The target is an exonuclease domain-containing protein from Rhizobium: MLRLSELAKGDFLALDIEGDGNKNQRPVEISVCEFSHGAFVREHHWLINPERPISYFASVKHGIGDRKVRSAPKFTEVKEEIANLLAGRVVVAHDMTGDLLMLGEGDPSIIEYPGRIVCTYRMAKHALPARQPVTPGVTSLSAWLGIDREMPDGLRRKTVHSSSLDAWRTGKIFVALAGKFPPDDRTQEMLCRQFSLSVKSLEAIRSKLAKRAMSASSAQIT

The starting design is a 93-residue minibinder: GKRERLLSLFDQMAALMNPDHRRTVRRIRRISAGSEPTEEELLAIMRLVIDLFDDFKADESGPEEIRERVKDLFYEAGDVLGEMIMAERRKKQ

Backbone model:
Amino acid sequence: MLRLSELAKGDFLALDIEGDGNKNQRPVEISVCEFSHGAFVREHHWLINPERPISYFASVKHGIGDRKVRSAPKFTEVKEEIANLLAGRVVVAHDMTGDLLMLGEGDPSIIEYPGRIVCTYRMAKHALPARQPVTPGVTSLSAWLGIDREMPDGLRRKTVHSSSLDAWRTGKIFVALAGKFPPDDRTQEMLCRQFSLSVKSLEAIRSKLAKRAMSASSAQIT
Amino acid sequence: GKRERLLSLFDQMAALMNPDHRRTVRRIRRISAGSEPTEEELLAIMRLVIDLFDDFKADESGPEEIRERVKDLFYEAGDVLGEMIMAERRKKQ
Repeated sequence: MLRLSELAKGDFLALDIEGDGNKNQRPVEISVCEFSHGAFVREHHWLINPERPISYFASVKHGIGDRKVRSAPKFTEVKEEIANLLAGRVVVAHDMTGDLLMLGEGDPSIIEYPGRIVCTYRMAKHALPARQPVTPGVTSLSAWLGIDREMPDGLRRKTVHSSSLDAWRTGKIFVALAGKFPPDDRTQEMLCRQFSLSVKSLEAIRSKLAKRAMSASSAQIT
Repeated sequence: GKRERLLSLFDQMAALMNPDHRRTVRRIRRISAGSEPTEEELLAIMRLVIDLFDDFKADESGPEEIRERVKDLFYEAGDVLGEMIMAERRKKQ
């Protein structure tokens, strides 16, 4: 039996990914923040060459343009390191499906490595009343929960949409929100399943990635 | 032109989105339909579109086919906004 509150007090990874802003987004920045006993330990960060132009839309969002990634490694050059870090771990993400689709666009097998993935957006939607001024976005939640007062000095200098800052915020949001749910075992177990990536959802992601791969092959032949 | 294209994209989004997201995209549309926007105003509109898109992606509600269509509209709106911003920058030259 897995309790959401126990996951939040244990060891987990918080993930955030910025994409190239094109259809079927490729990652350009990946950050993983390690949490041990519910506390931030260290950051892992990759800048990635998506091997195609980054849209202006994306660069406005995260500040990363083609010049910045020109000399960055390709996803294939870092995927084993990222996969090994994620393997068997509890991973939390705010845009769980979007992050998995971006990882899988680079390498479909990588989405199989985490032991469990928990969606903090789902947690926020469940915890927040429908008629409140707070929105379920990472920045709004962080401000509402007072999380940014605890921000490590190294992260204070990053932009609002830096994947490292957002990964750290996602981990802190996970801990803060997990403490807001009823403590009884049945509710804790039910919510842990509800907020986690299901087998059905994982299969849907696999199918979407497979369809994208087939479309790309057909376009290249014609 | 590009402004009419942008407003049409917002109208198409509003027709497909849930009430909360629809309200937000209609607000963005009203801002976009005002007097000829400066580069700074277009960047502000772009940031509003980015924030809405991020929330839309994470929400995951609604039929898959509709969600994919709305994502395509967001990418296209971002492209049109980007072109409008670049056009405003050229006027400063």

The binder meets the site with its third and fourth helices and the loop between them. One target helix presents a hydrophobic patch, Y56, F57 and V60, with K61 at its edge. The rest of the site is more polar, and includes the target's loop residues K23, Q25 and D95 and its helical residues T97, Y121, R122 and K208. All structures and outcomes here come from computation, not from an assay. Each mutant is made from, and compared with, the best design so far, called the reference.

D55->G + E64->K is expected to be a much weaker binder than the starting design. In the binder's third helix, D55 hydrogen-bonds to target Y121 and rests against it; in the fourth, E64 forms a salt bridge with target K208. Neither replacement keeps a steady contact. Glycine has no side chain to offer the tyrosine, and lysine brings the same charge as K208, so either mutation could account for the loss.

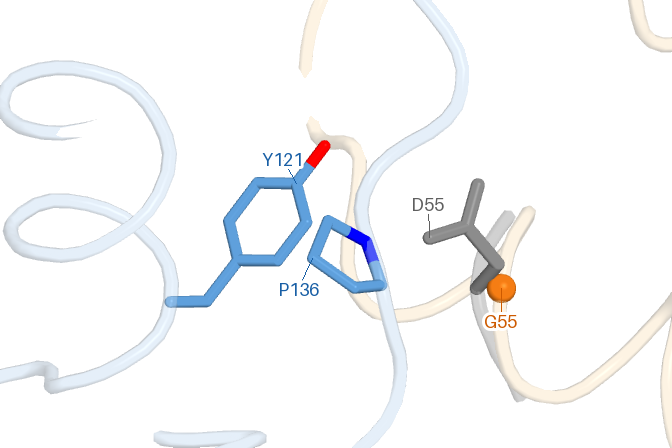
D55->G with target Y121 and P136; in the close-ups, the old side chain is gray, the new one orange and the target's residues blue. In every panel, a dashed line is a polar contact in that particular model; a bond that most other predictions lack is treated as absent in the text.

L43->A + E68->D comes out behind in the prediction. L43, in the third helix, only grazes target Y56 and V60, and alanine loses that touch. At position 68, in the fourth helix, aspartate preserves the salt bridge to target K208, while elsewhere binder Y75 comes away from target N22. Both side chains are shorter, which may loosen the fit, but their effects cannot be separated.

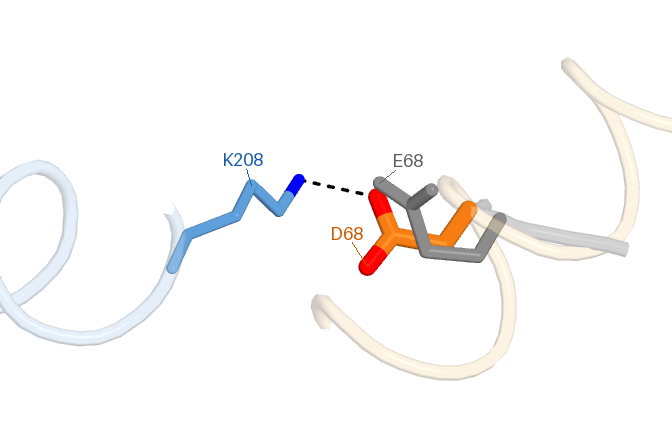
E68->D with target K208.

With M46->L + V49->L, the modelled interaction gets weaker. These third-helix positions keep their partners: 46 lies against target Y56, F57 and V60, and 49 against F57. Elsewhere, binder K57 gains a salt bridge to target D95 and some like-charge pairings disappear, but binder Y75 loses its hydrogen bond to target Q25. These mixed changes give no clear explanation; leucine may simply have a less suitable shape at one or both positions.

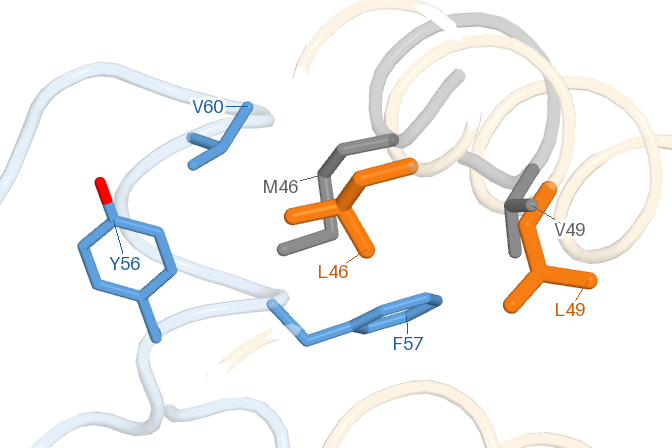
M46->L + V49->L with target Y56, F57 and V60.

D54->R falls far behind in the prediction. In the reference, this third-helix aspartate forms a salt bridge with target K61, beside the hydrophobic patch. The mutant cannot be placed on the target with confidence, so its contacts are unknown. The likely cause is that a long, positive side chain now faces the lysine, turning attraction into repulsion.

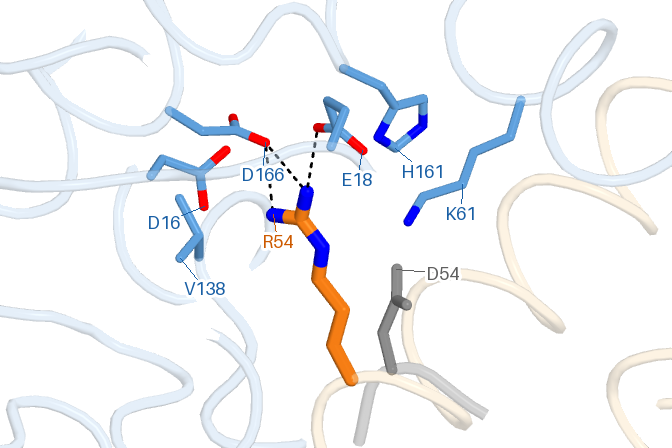
D54->R with target D16, E18, K61, V138, H161 and D166.

M86->L leaves the predicted binding about the same. The methionine, late in the fourth helix, leans on target Y56, whereas leucine makes no lasting contact. This particular contact appears dispensable, perhaps because other binder residues also surround the tyrosine.

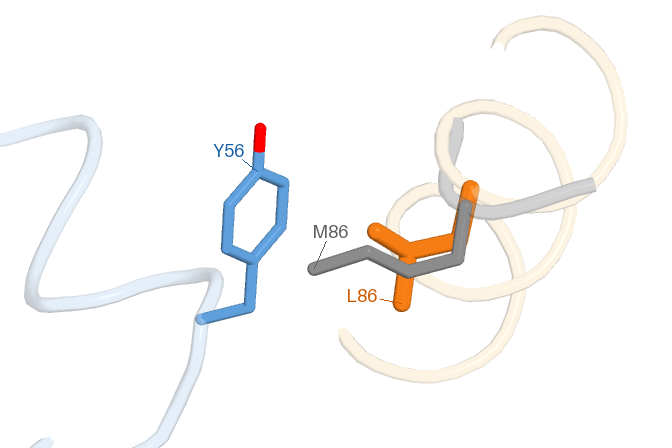
M86->L with target Y56.

For E68->L + R89->D, the modelled interaction gets much weaker. Leucine cannot replace the salt bridge from E68 to target K208, and the short aspartate near the end of the fourth helix loses the hydrogen bond from R89 to target Y56. The binder shifts on the target: its F53 now meets target K61, and its D55 parts from target Y121. Losing polar contacts at widely separated points may free it to move, though neither mutation can be singled out.

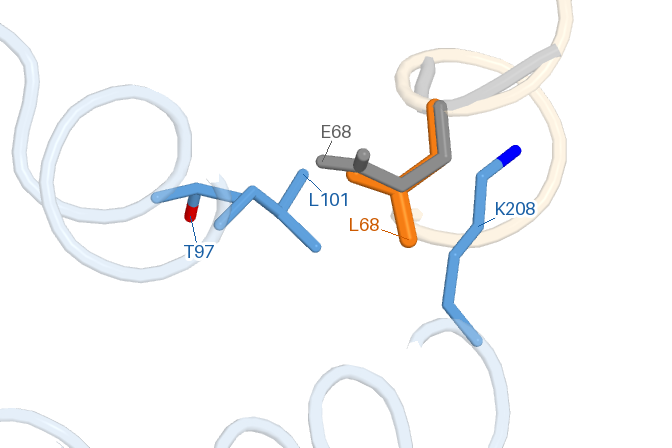
E68->L with target T97, L101 and K208, the old binder laid onto the new pose.

G82->E is expected to be a stronger binder. Glycine at this fourth-helix position scarcely reaches target Y56, while glutamate lies against it. No salt bridge appears, so the benefit probably comes from the side chain's methylene groups covering the ring, and perhaps from a steadier helix. The gain comes even though binder Y75 loses its hydrogen bond to target Q25 and binder I85 loses contact with Y56. This mutant becomes the reference.

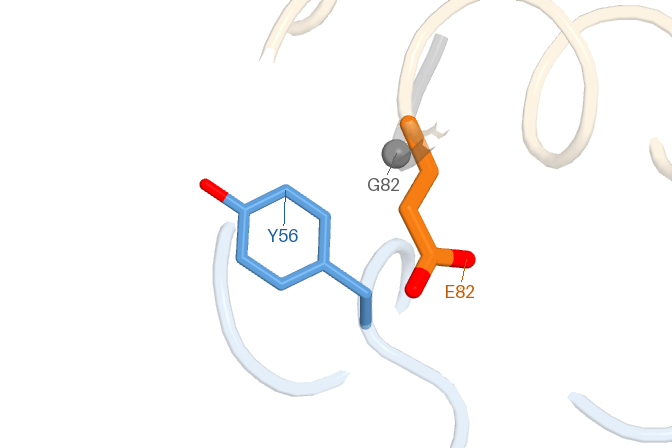
G82->E with target Y56.

K57->R + R89->K makes little difference to the prediction. At binder position 57, in the third helix, arginine adds a salt bridge to target D95 but remains close to the like charge of target K61. At 89, lysine gives up the hydrogen bond to target Y56 and only brushes it. A gain and a loss may cancel, or both may be minor. The reference is unchanged.

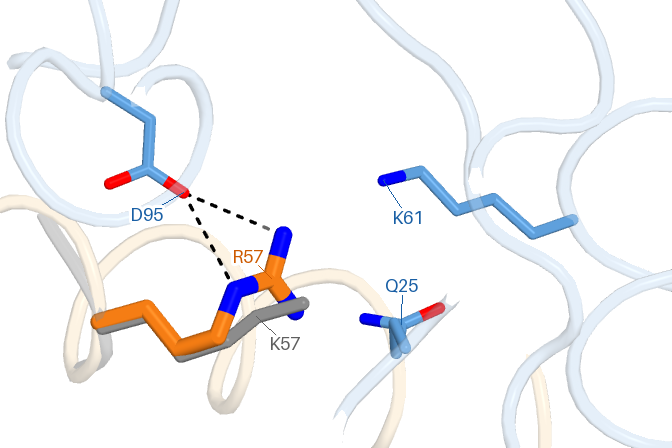
K57->R with target Q25, K61 and D95.

With K92->R, the modelled interaction holds level. Neither residue makes a steady target contact from this position at the tip of the fourth helix, and the charge is conserved, so little change is to be expected.

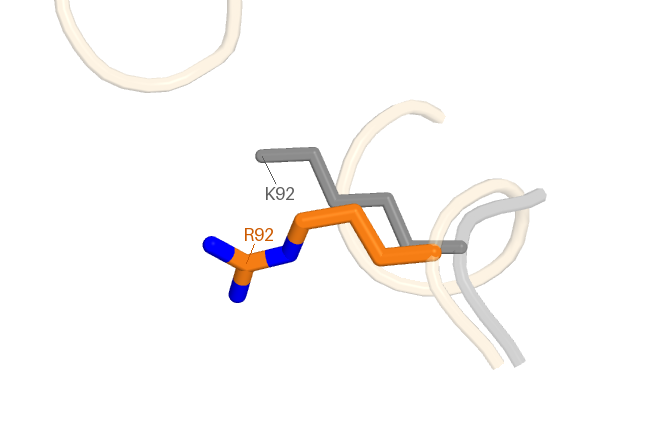
K92->R, with no target residue near enough to be drawn.

P37->G also comes out about even in the prediction. The position lies in a binder loop away from the target, and neither residue joins the interface. Glycine allows more backbone freedom than proline, but that has no evident consequence here.

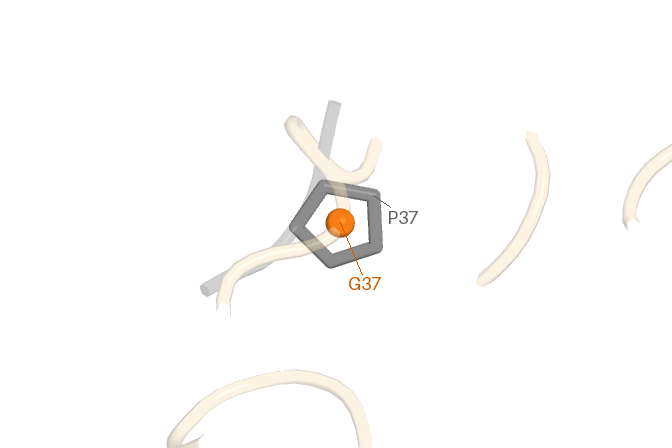
P37->G, with no target residue near enough to be drawn.

V70->I + G78->F comes out ahead in the prediction. Both positions are in the fourth helix. Residue 70 has no steady target contact before or after, but at 78 a glycine that hardly meets target F57 gives way to a ring that sits against it. Binder Y75 also gains contact with F57 and a hydrogen bond to the backbone of target N22, while binder V49 comes away from F57. Enclosing the target's ring with aromatic neighbours is the likelier source of the gain, although I70 could help from within the binder. Both mutations join E82 in the new reference.

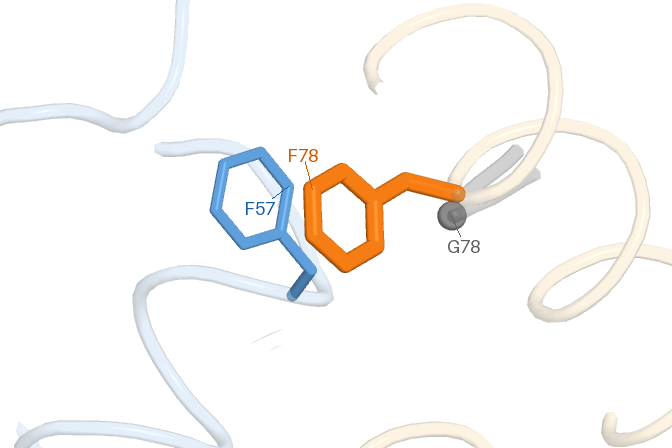
G78->F with target F57.

D55->L + F78->M is expected to be a weaker binder than this reference. D55 hydrogen-bonds to target Y121 and lies against it and target T135; leucine abandons these for target P136. Methionine at 78 still reaches target F57, but binder F53 no longer does. The lost hydrogen bond, a less snug fit around F57, or both may be responsible.

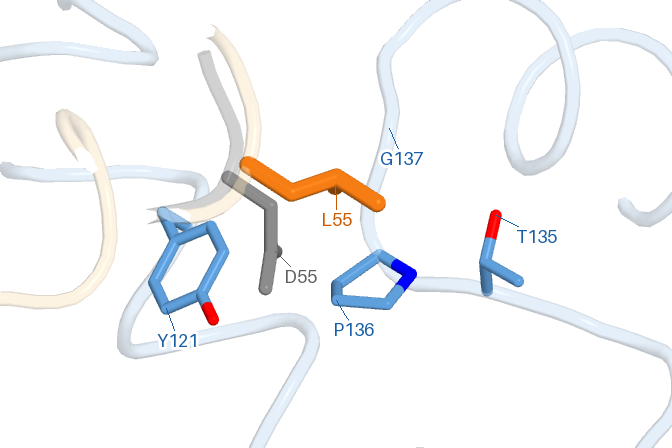
D55->L with target Y121, T135, P136 and G137.

The modelled interaction gets weaker with I50->L alone. From the third helix, isoleucine spans target F57, V60 and K61. Leucine keeps F57 and K61 but misses V60, and binder F53 again loses contact with F57. The two side chains are isomers, so the position seems to select for shape, with branching near the backbone fitting this surface better.

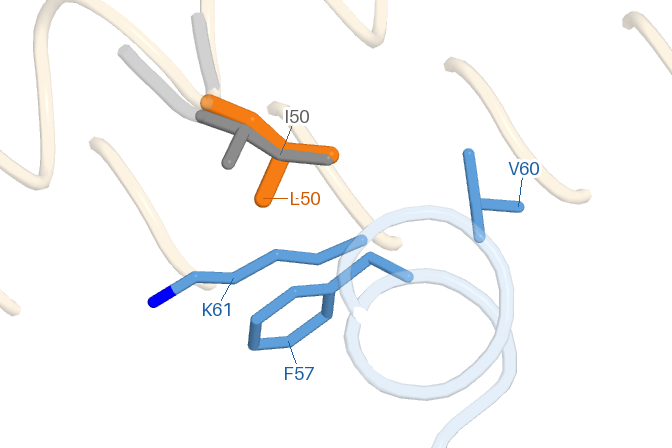
I50->L with target F57, V60 and K61.

T24->M is expected to bind about as well as the reference. The position is in the binder's second helix, and even the longer methionine finds no stable partner on the target, which probably explains the indifference.

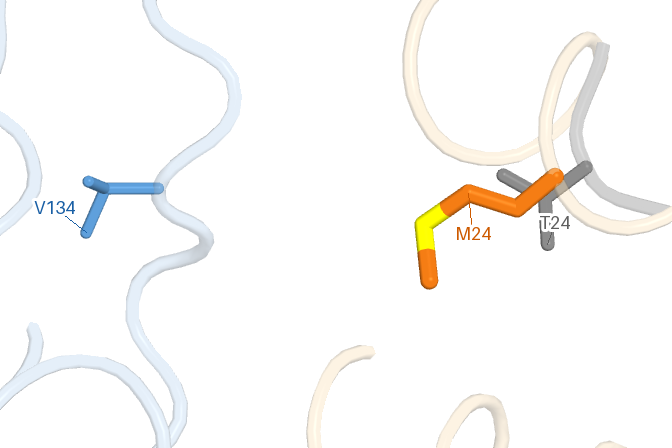
T24->M with target V134.

D20->Y + I85->V leaves the modelled interaction essentially as it is. In the second helix, D20 just brushes target K125, and tyrosine makes similarly marginal contact with target Y121, T135 and P136. In the fourth, I85 touches target Y56 in the current reference, and valine does so too. The added ring apparently engages too little to matter, while the smaller side chain at 85 seems sufficient.

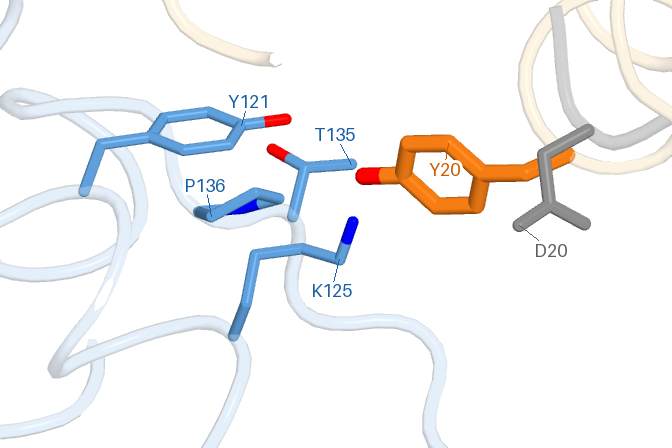
D20->Y with target Y121, K125, T135 and P136.

The best design overall carries V70->I + G78->F + G82->E. It has a confidently modelled interface and is expected to be a much stronger binder than the starting design.

Its sequence is: GKRERLLSLFDQMAALMNPDHRRTVRRIRRISAGSEPTEEELLAIMRLVIDLFDDFKADESGPEEIRERIKDLFYEAFDVLEEMIMAERRKKQ

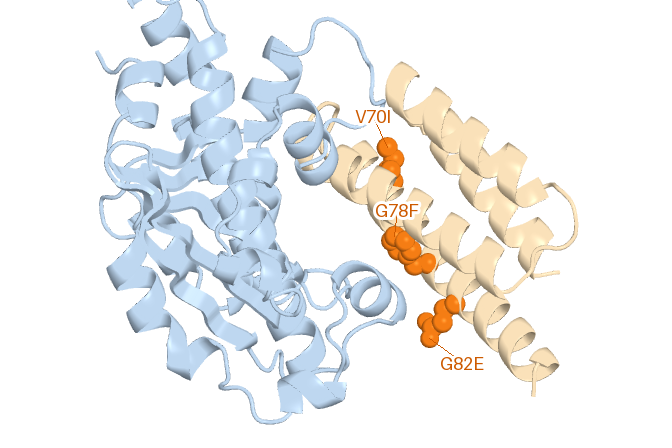
The whole final complex, with the target pale blue, the binder pale orange and the side chains that differ from the start as orange spheres.

The predictions favor, first, close coverage of target Y56, F57 and V60. Binder M46 and I50 span this patch, F53, Y75 and F78 surround F57, and E82 lies against Y56. Both gains involve replacing a glycine that faces a target ring with a side chain that reaches it, though only E82 is tested alone. Hydrophobicity by itself seems insufficient: isoleucine is preferred to leucine at 50, and the leucine pair at 46 and 49 is disfavored.

Around the patch, the predictions favor acidic binder residues facing the target's basic ones. The clearest case is D54 opposite target K61. The final model also pairs binder E60, E64 and D72 with target R122, K208 and K23, respectively, although E60 and D72 are untested. Binder D55, hydrogen-bonded to target Y121, and an acid at 68, near target K208, look worth keeping, on evidence from paired mutations only. Binder positions 20, 24, 37, 85, 86 and 92 accept the substitutions tried with no predicted gain. The changes to avoid are those that set a positive charge against a target lysine, strip away the acidic contacts, or open gaps around target F57 and V60.